# Editing a nanobody against a Herbiconiux ricin B lectin domain

A tryptophan set in a loop, with an arginine beside it, is the most distinctive feature of this site on a ricin B lectin domain-containing protein from Herbiconiux. The binder is a 126-residue nanobody. All structures and binding effects described here come from computation, not measurement.

Target sequence: MSQLTSLDRLPWRHGDRTHYEHGGQRYFLAASNGTTWVLGDGDTGRTLAILRVDENQGTQHWTLRGPAHDLSGESWLLLLAAV

Starting nanobody: QVQLVESGGGLVQAGGSLRLSCAVSGRTSSTKVTGWFRQAPGKEREFVAGIRRLGGATYVADSAKGRFTISRDNAKNSVYLQMDSLKPEDTALYYCAASLSDDLSEPPEAGDFDYWGQGTQVTVSS

In silico complex, binder last:
């Protein structure tokens, strides 16, 4: 099982999942489309948040939003680390 | 209005590795996907790997999964194909390609891509 900090790619193909551990918990990321991913609980399969990317003036901007999360920044790894 | 220049091809023995590079220039912010195709003699051009500019998600064809890795260096506007555990069956002319759309076929097809490089030859000896 990969640790969050060793991830360097997000999945592309709808239905593909990347599984990882962080803080003793299991997660997955699943591609929804080219700019949107579902963050899920790796044990239960429940959706925890939606990860999105957008571009503003050449800089990529990320958001992670769900019932317990409302985060934004320039690094998807840092957003996931704050979960 | 996008130019693609491949490099890094060559002769390598089976089990070896090569790293292909694709320098992307021109209106680089207009490209949404950059990828690699290959064409062996007598065969149709086939998708090898692709990477999205926004977000950096990757897709590697089943024939190359676990052996090839695609990556991007945004500062250099370059896309790389790391090819490990090469087999004679990987012998082909490798093309870099770019698409202005991120709504591609699954798997991506040559017709989805708007710009093409000249190709770089990879030859894997047994």
């Amino acid at each position: 099982m990969s640790q969050l900090t060793s991830l360097d790619r997000l999945p592309w193909r709808h239905g593909d999942r990347t599984h990882y551990e962080h803080g003793g918990q299991r997660y997955f990321l699943a591609a929804s489309n080219g700019t949107t991913w579902v963050l899920g609980d790796g044990d239960t399969g429940r959706t925890l948040a939606i990860l999105r990317v957008d571009e503003n003036q050449g800089t990529q901007h990320w958001t992670l939003r769900g019932p317990a999360h409302d985060l934004s920044g320039e690094s998807w790894l840092l957003l996931l680390a704050a979960v | 209005q996008v130019q693609l220049v491949e490099s890094g091809g060559g002769l390598v023995q089976a089990g070896g590795s090569l790293r292909l590079s694709c320098a992307v220039s021109g209106r680089t912010s207009s490209t949404k996907v950059t990828g690699w195709f290959r064409q062996a003699p007598g065969k149709e051009r086939e998708f090898v790997a692709g990477i999205r500019r926004l977000g950096g998600a990757t897709y590697v064809a089943d024939s190359a999964k676990g052996r090839f890795t695609i990556s991007r260096d945004n500062a250099k506007n370059s896309v790389y194909l790391q090819m490990d555990s090469l087999k004679p069956e990987d012998t082909a002319l490798y093309y870099c390609a770019a698409s202005l759309s991120d709504d591609l076929s699954e798997p991506p097809e040559a017709g989805d891509f708007d710009y093409w490089g000249q190709g770089t030859q990879v030859t894997v000896s047994s």

Numbering is sequential along each chain, without an antibody numbering scheme. Each mutant is made from, and compared with, the best design so far, called the parent sequence.

## 1. L54N and A110P

Binder Leu54 in CDR2 rests against target Thr35, Val53, Asp54, Glu55 and Gln60, while Ala110 in CDR3 makes no lasting contact. The edits are predicted to boost binding, and the mutant becomes the parent sequence.

Asn54 still touches target Val53 and hydrogen-bonds to Gln60 and the Gly34 backbone, suggesting that an amide suits this partly polar patch. Nearby, binder Arg53 and Gly55 give up backbone bonds to target Gln60. Binder Lys32 gains a salt bridge with target Glu55, Gly55 a backbone bond with target Leu10, and Asp102 contact with target Gly34. Pro110 stays off the target, though its contribution cannot be separated.

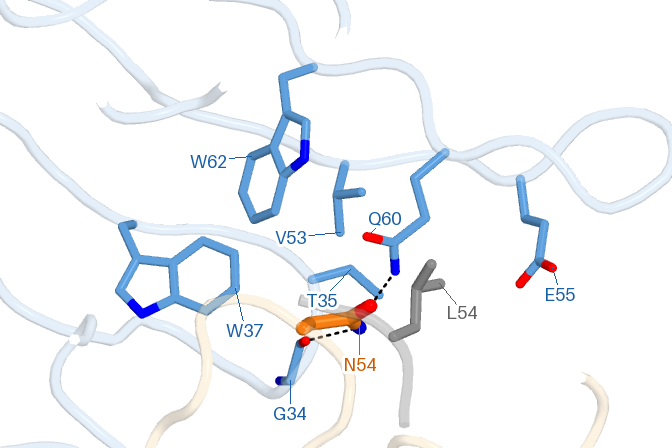
L54N near target Gly34, Val53 and Gln60, with the old side chain gray, the new one orange and target residues blue. These views use one predicted model apiece and draw its polar contacts as dashes; a bond that most other predictions lack is treated as absent in the text.

## 2. A57V and E106K

Binder Ala57 in CDR2 lies against target Trp12, and Glu106 in CDR3 starts out beside target Arg13. This mutant is far less likely to bind, by the model, and has no reliable placement. Valine may crowd the tryptophan, and lysine may repel the arginine.

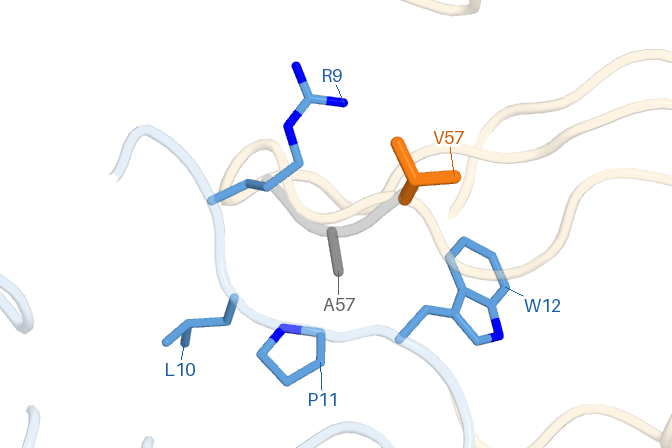
A57V overlaid on the parent pose, near target Pro11 and Trp12.

## 3. N54D and D102N

Binder Asn54 bonds to target Gly34 and Gln60, and Asp102 in CDR3 contacts target Gly34 and Thr35. The exchange is computed to be highly unfavorable, leaving the binding mode uncertain. Aspartate keeps asparagine's shape but cannot donate a side-chain hydrogen bond, which may matter at 54; neutralizing 102 could also contribute.

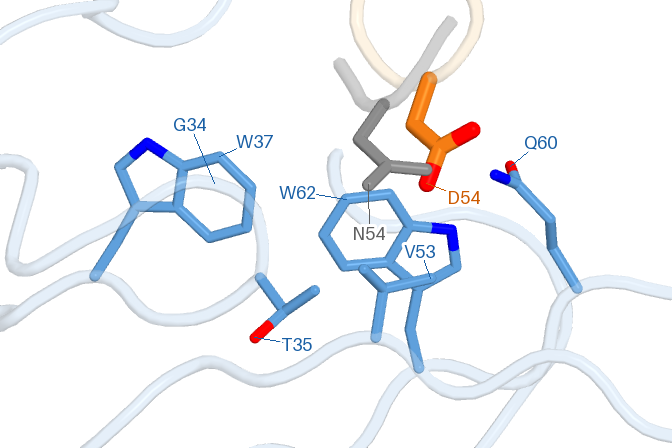
N54D overlaid on the parent pose, near target Gly34 and Gln60.

## 4. R52K and A57L

Binder Arg52 and Ala57, both in CDR2, press against target Trp12. The pair is predicted to diminish binding sharply, and no dependable complex emerges. Lysine lacks the flat guanidinium group that suits an aromatic ring, and leucine may be too bulky.

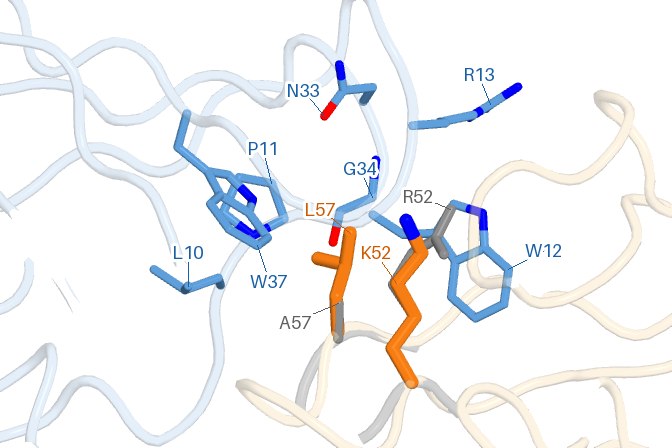
R52K and A57L overlaid on the parent pose, near target Trp12 and Gly34.

## 5. S29Y and A57F

Binder Ser29 in CDR1 grazes target Glu55, and Ala57 touches target Trp12. By the model, the mutant is much less likely to bind, and its position is unresolved. Every larger residue tried at 57 accompanies a loss, suggesting little room there, although each has a companion edit.

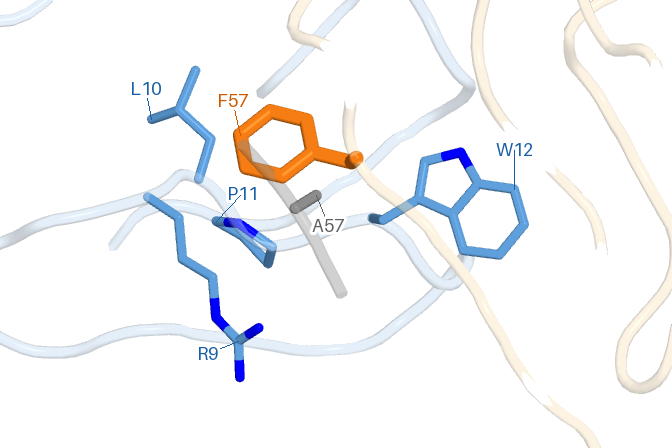
A57F near target Leu10, Pro11 and Trp12.

## 6. R53H and Y59Q

In CDR2, binder Arg53 forms a salt bridge with target Glu55, and Tyr59 lies against target Trp12 and Arg13. These edits are computed to be strongly unfavorable and yield no trustworthy pose. Histidine is shorter than arginine and mostly neutral, while glutamine lacks an aromatic face, so both contacts may suffer.

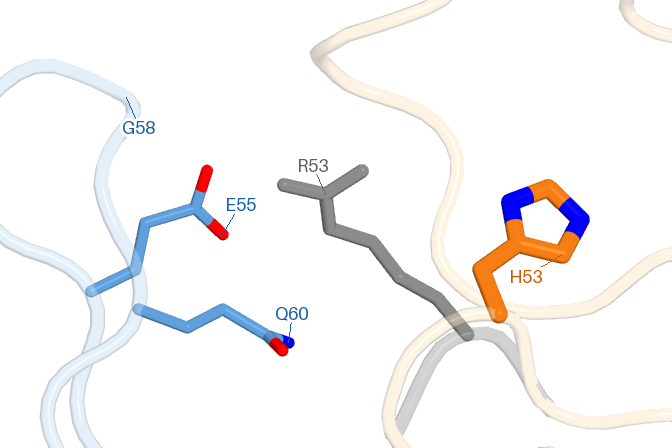
R53H overlaid on the parent pose, near target Glu55, Gly58 and Gln60.

## 7. L100P and E109S

Neither binder Leu100 nor Glu109, both in CDR3, keeps in contact with the target. The mutant is more likely to bind, by the model, and becomes the parent sequence. The new residues also stay off the target, so contacts do not explain the gain. Proline might steady the loop.

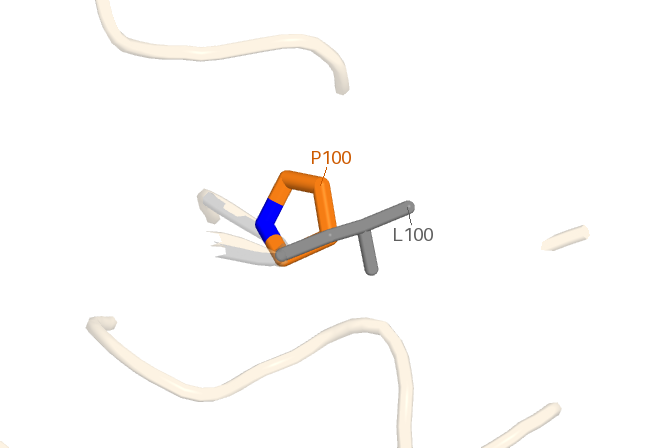
L100P, with no target residue near enough to draw.

## 8. K32I and N54G

Binder Lys32 in CDR1 pairs with target Glu55, and Asn54 bonds to target Gly34 and Gln60. Together the edits are predicted to diminish binding greatly, with no convincing placement. Isoleucine cannot form the salt bridge and glycine has no side chain, so either could be responsible.

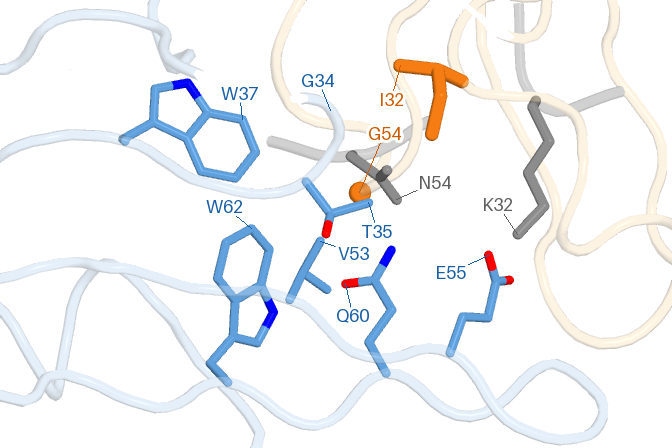
K32I and N54G near target Gly34, Glu55 and Gln60.

## 9. T34M and N54L

Binder Thr34 in CDR1 has no persistent target contact, whereas Asn54 holds target Gly34 and Gln60. The combination is computed to be very unfavorable.

Met34 remains off the target, and Leu54 rests on target Thr35, Val53 and Glu55 without asparagine's hydrogen bonds. Binder Lys32, Gly55 and Thr58 lose their bonds to target Glu55, Leu10 and Arg9, respectively. Binder Arg53 regains its backbone bond to target Gln60 and Glu106 forms a salt bridge with target Arg13, apparently without compensating.

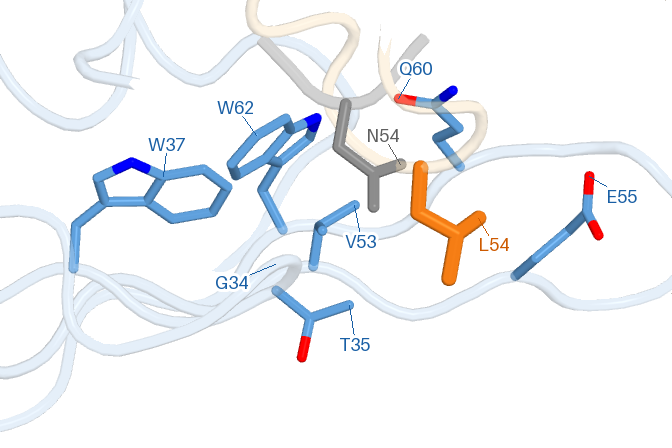
N54L near target Thr35, Val53 and Glu55.

## 10. N54L and E106R

Binder Asn54 bonds to target Gly34 and Gln60, while Glu106 only brushes target Arg13. The model makes this mutant far less likely to bind and cannot place it with confidence. Leucine removes the amide, and the new arginine may meet a like charge.

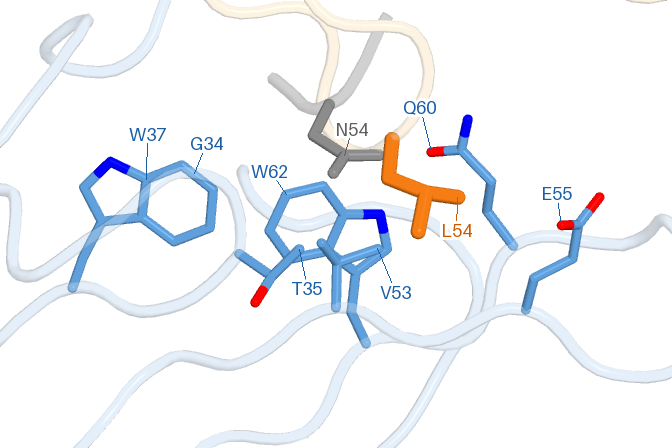
N54L near target Gly34, Val53 and Gln60.

## 11. Y59F and E106D

Binder Tyr59 contacts target Trp12 and Arg13, and Glu106 lightly touches that arginine. Though conservative, the edits are predicted to diminish binding severely, and the pose is uncertain. The tyrosine hydroxyl may matter, but this mutant alone cannot distinguish its loss from the shortening of the acid.

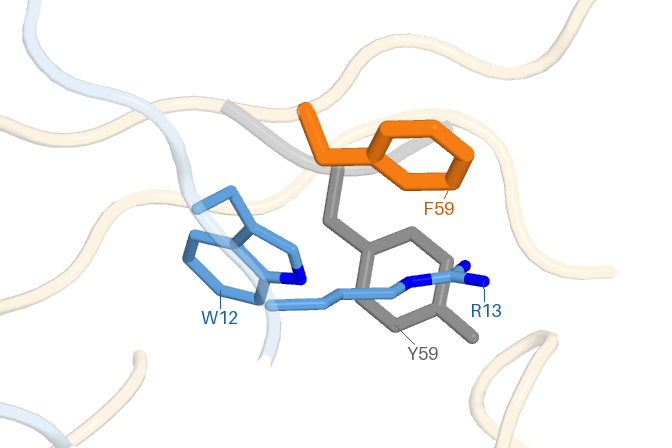
Y59F near target Trp12 and Arg13.

## 12. G50R and Y59W

Binder Gly50 in CDR2 just reaches target Trp12, and Tyr59 lies against both Trp12 and Arg13. This pair is computed to be deeply unfavorable, with no credible complex. Both edits add bulk and may overfill the space around the target tryptophan.

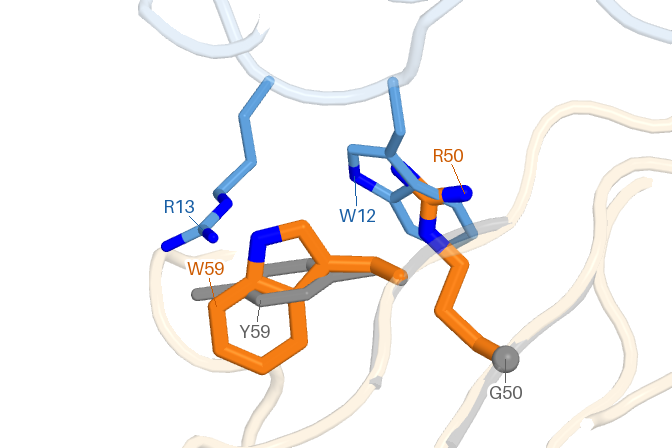
G50R and Y59W overlaid on the parent pose, near target Trp12 and Arg13.

## 13. L104V and E106D

In CDR3, binder Leu104 sits against target Trp12, and Glu106 skims target Arg13. The edits are predicted to boost binding, and both enter the parent sequence.

Val104 has little contact with the tryptophan, but Asp106 forms a salt bridge with target Arg13. Binder Tyr59 gains a hydrogen bond to that arginine, and Arg53 one to the backbone of target Gly58. The shorter acid may be better positioned, although L104V could share the credit. Since E106D is tolerated here, Y59F becomes the likelier cause of the loss in mutant 11.

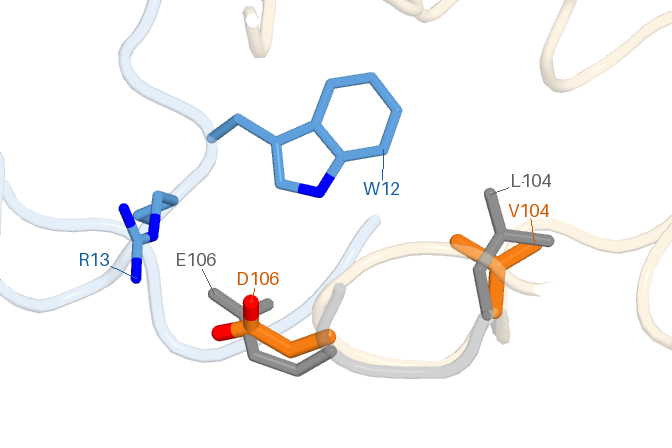
L104V and E106D near target Trp12 and Arg13.

## 14. I51V and R53N

Binder Ile51 in CDR2 grazes target Trp12, while Arg53 engages target Glu55 and the Gly58 backbone. The mutant is much less likely to bind, by the model.

Val51 keeps the faint contact, but Asn53 merely brushes target Gln60. Target Arg13 also trades its salt bridge with binder Asp106 for one with Asp62. The missing reach and charge at 53 seem the likeliest cause.

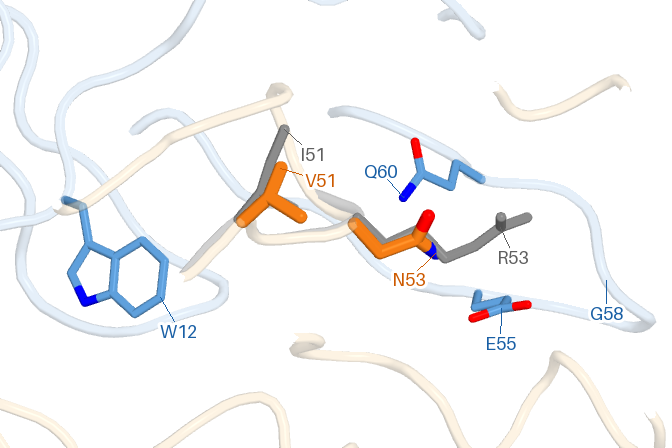
I51V and R53N near target Trp12, Glu55, Gly58 and Gln60.

## 15. N54L and S109E

These edits restore starting residues at binder Asn54, which bonds to target Gly34 and Gln60, and Ser109, which stays clear of the target. The double reversion is computed to be strongly unfavorable.

Glu109 makes no lasting contact, and Leu54 rests on target Thr35, Asp54, Glu55 and Gln60. Binder Arg53 and Gly55 return to backbone bonds with Gln60 and release target Gly58 and Leu10, while Lys32 loses target Glu55. This largely reverses the shift in mutant 1, suggesting that residue 54 sets how CDR2 sits.

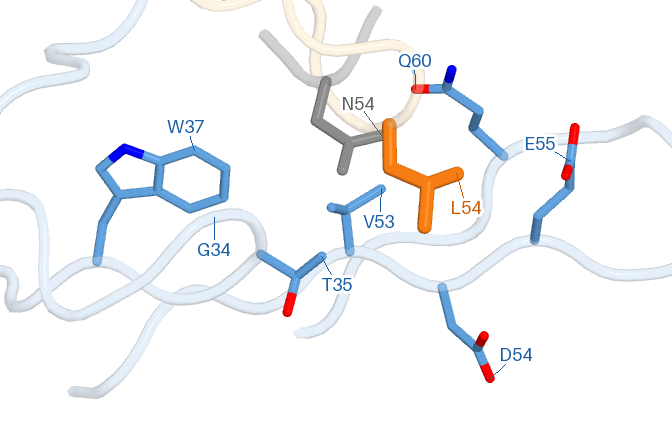
N54L near target Thr35, Asp54, Glu55 and Gln60.

## 16. R53H and G55V

Binder Arg53 holds target Glu55 and Gly58, and Gly55 in CDR2 bonds backbone to backbone with target Leu10. A steep drop in binding is predicted, and no reliable pose results. Histidine probably forfeits the salt bridge, and valine may obstruct the close backbone approach.

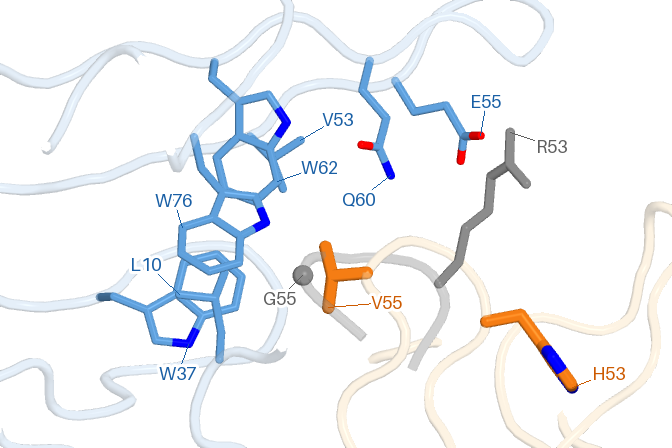
R53H and G55V near target Leu10, Trp37, Glu55 and Gln60.

## 17. N54H and Y59R

Binder Asn54 bonds to target Gly34 and Gln60, while Tyr59 contacts target Trp12 and bonds to Arg13. By the model, this mutant is far less likely to bind, and its placement is unclear. Histidine may be too large to mimic the amide, and arginine puts positive charge beside target Arg13.

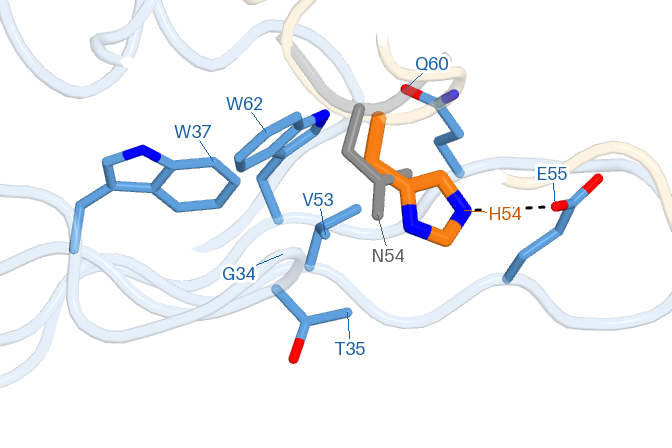
N54H near target Gly34, Val53 and Gln60.

## 18. R52G and D102L

Binder Arg52 lies against target Trp12, and Asp102 against target Gly34 and Thr35. The edits are computed to be highly unfavorable, leaving no dependable complex. Glycine strips packing from the tryptophan, while leucine may suit the polar target loop poorly.

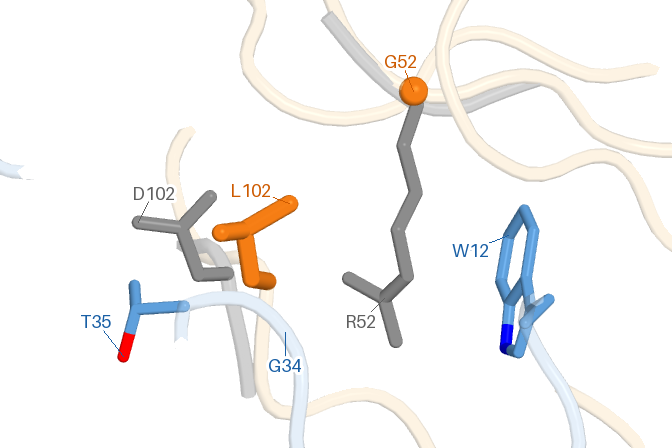
R52G and D102L overlaid on the parent pose, near target Trp12, Gly34 and Thr35.

## The best design and what the target favors

Mutant 13 is the best overall, carrying L54N, L100P, L104V, E106D, E109S and A110P. It is far more likely to bind than the starting nanobody, by the model, and its interface is predicted with confidence.

Final nanobody: QVQLVESGGGLVQAGGSLRLSCAVSGRTSSTKVTGWFRQAPGKEREFVAGIRRNGGATYVADSAKGRFTISRDNAKNSVYLQMDSLKPEDTALYYCAASPSDDVSDPPSPGDFDYWGQGTQVTVSS

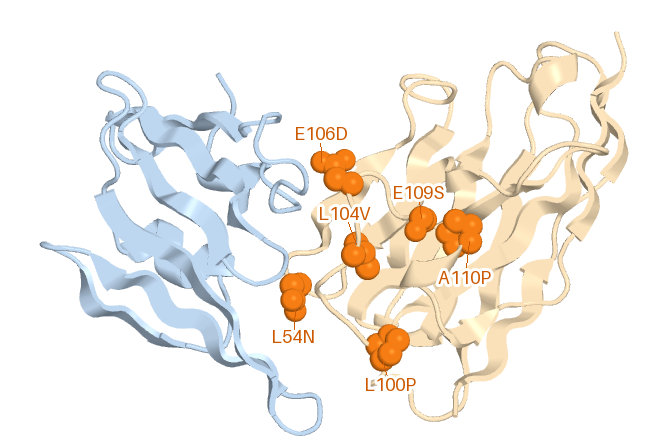
The final complex, with the target pale blue, the binder pale orange and side chains that differ from the start as orange spheres.

Because edits come in pairs, preferences at single positions remain inferences. The predictions favor surrounding target Trp12 with binder Val33, Arg52, Ala57, Tyr59 and Pro108, keeping 50 and 57 small. Target Arg13 is best met by the tyrosine at 59 and a short acid at 106.

Across the site, the predictions favor a small amide at binder 54 for target Gly34 and Gln60, and long, positive side chains at 32 and 53 for target Glu55. Binder Gly55 and Thr58 hold target Leu10 and Arg9, while Asp102 rests on target Gly34 and Thr35. The changes they disfavor are added bulk around target Trp12, positive charge facing Arg13, and replacement of binder Arg52, Arg53, Asn54 or Tyr59, even with similar residues.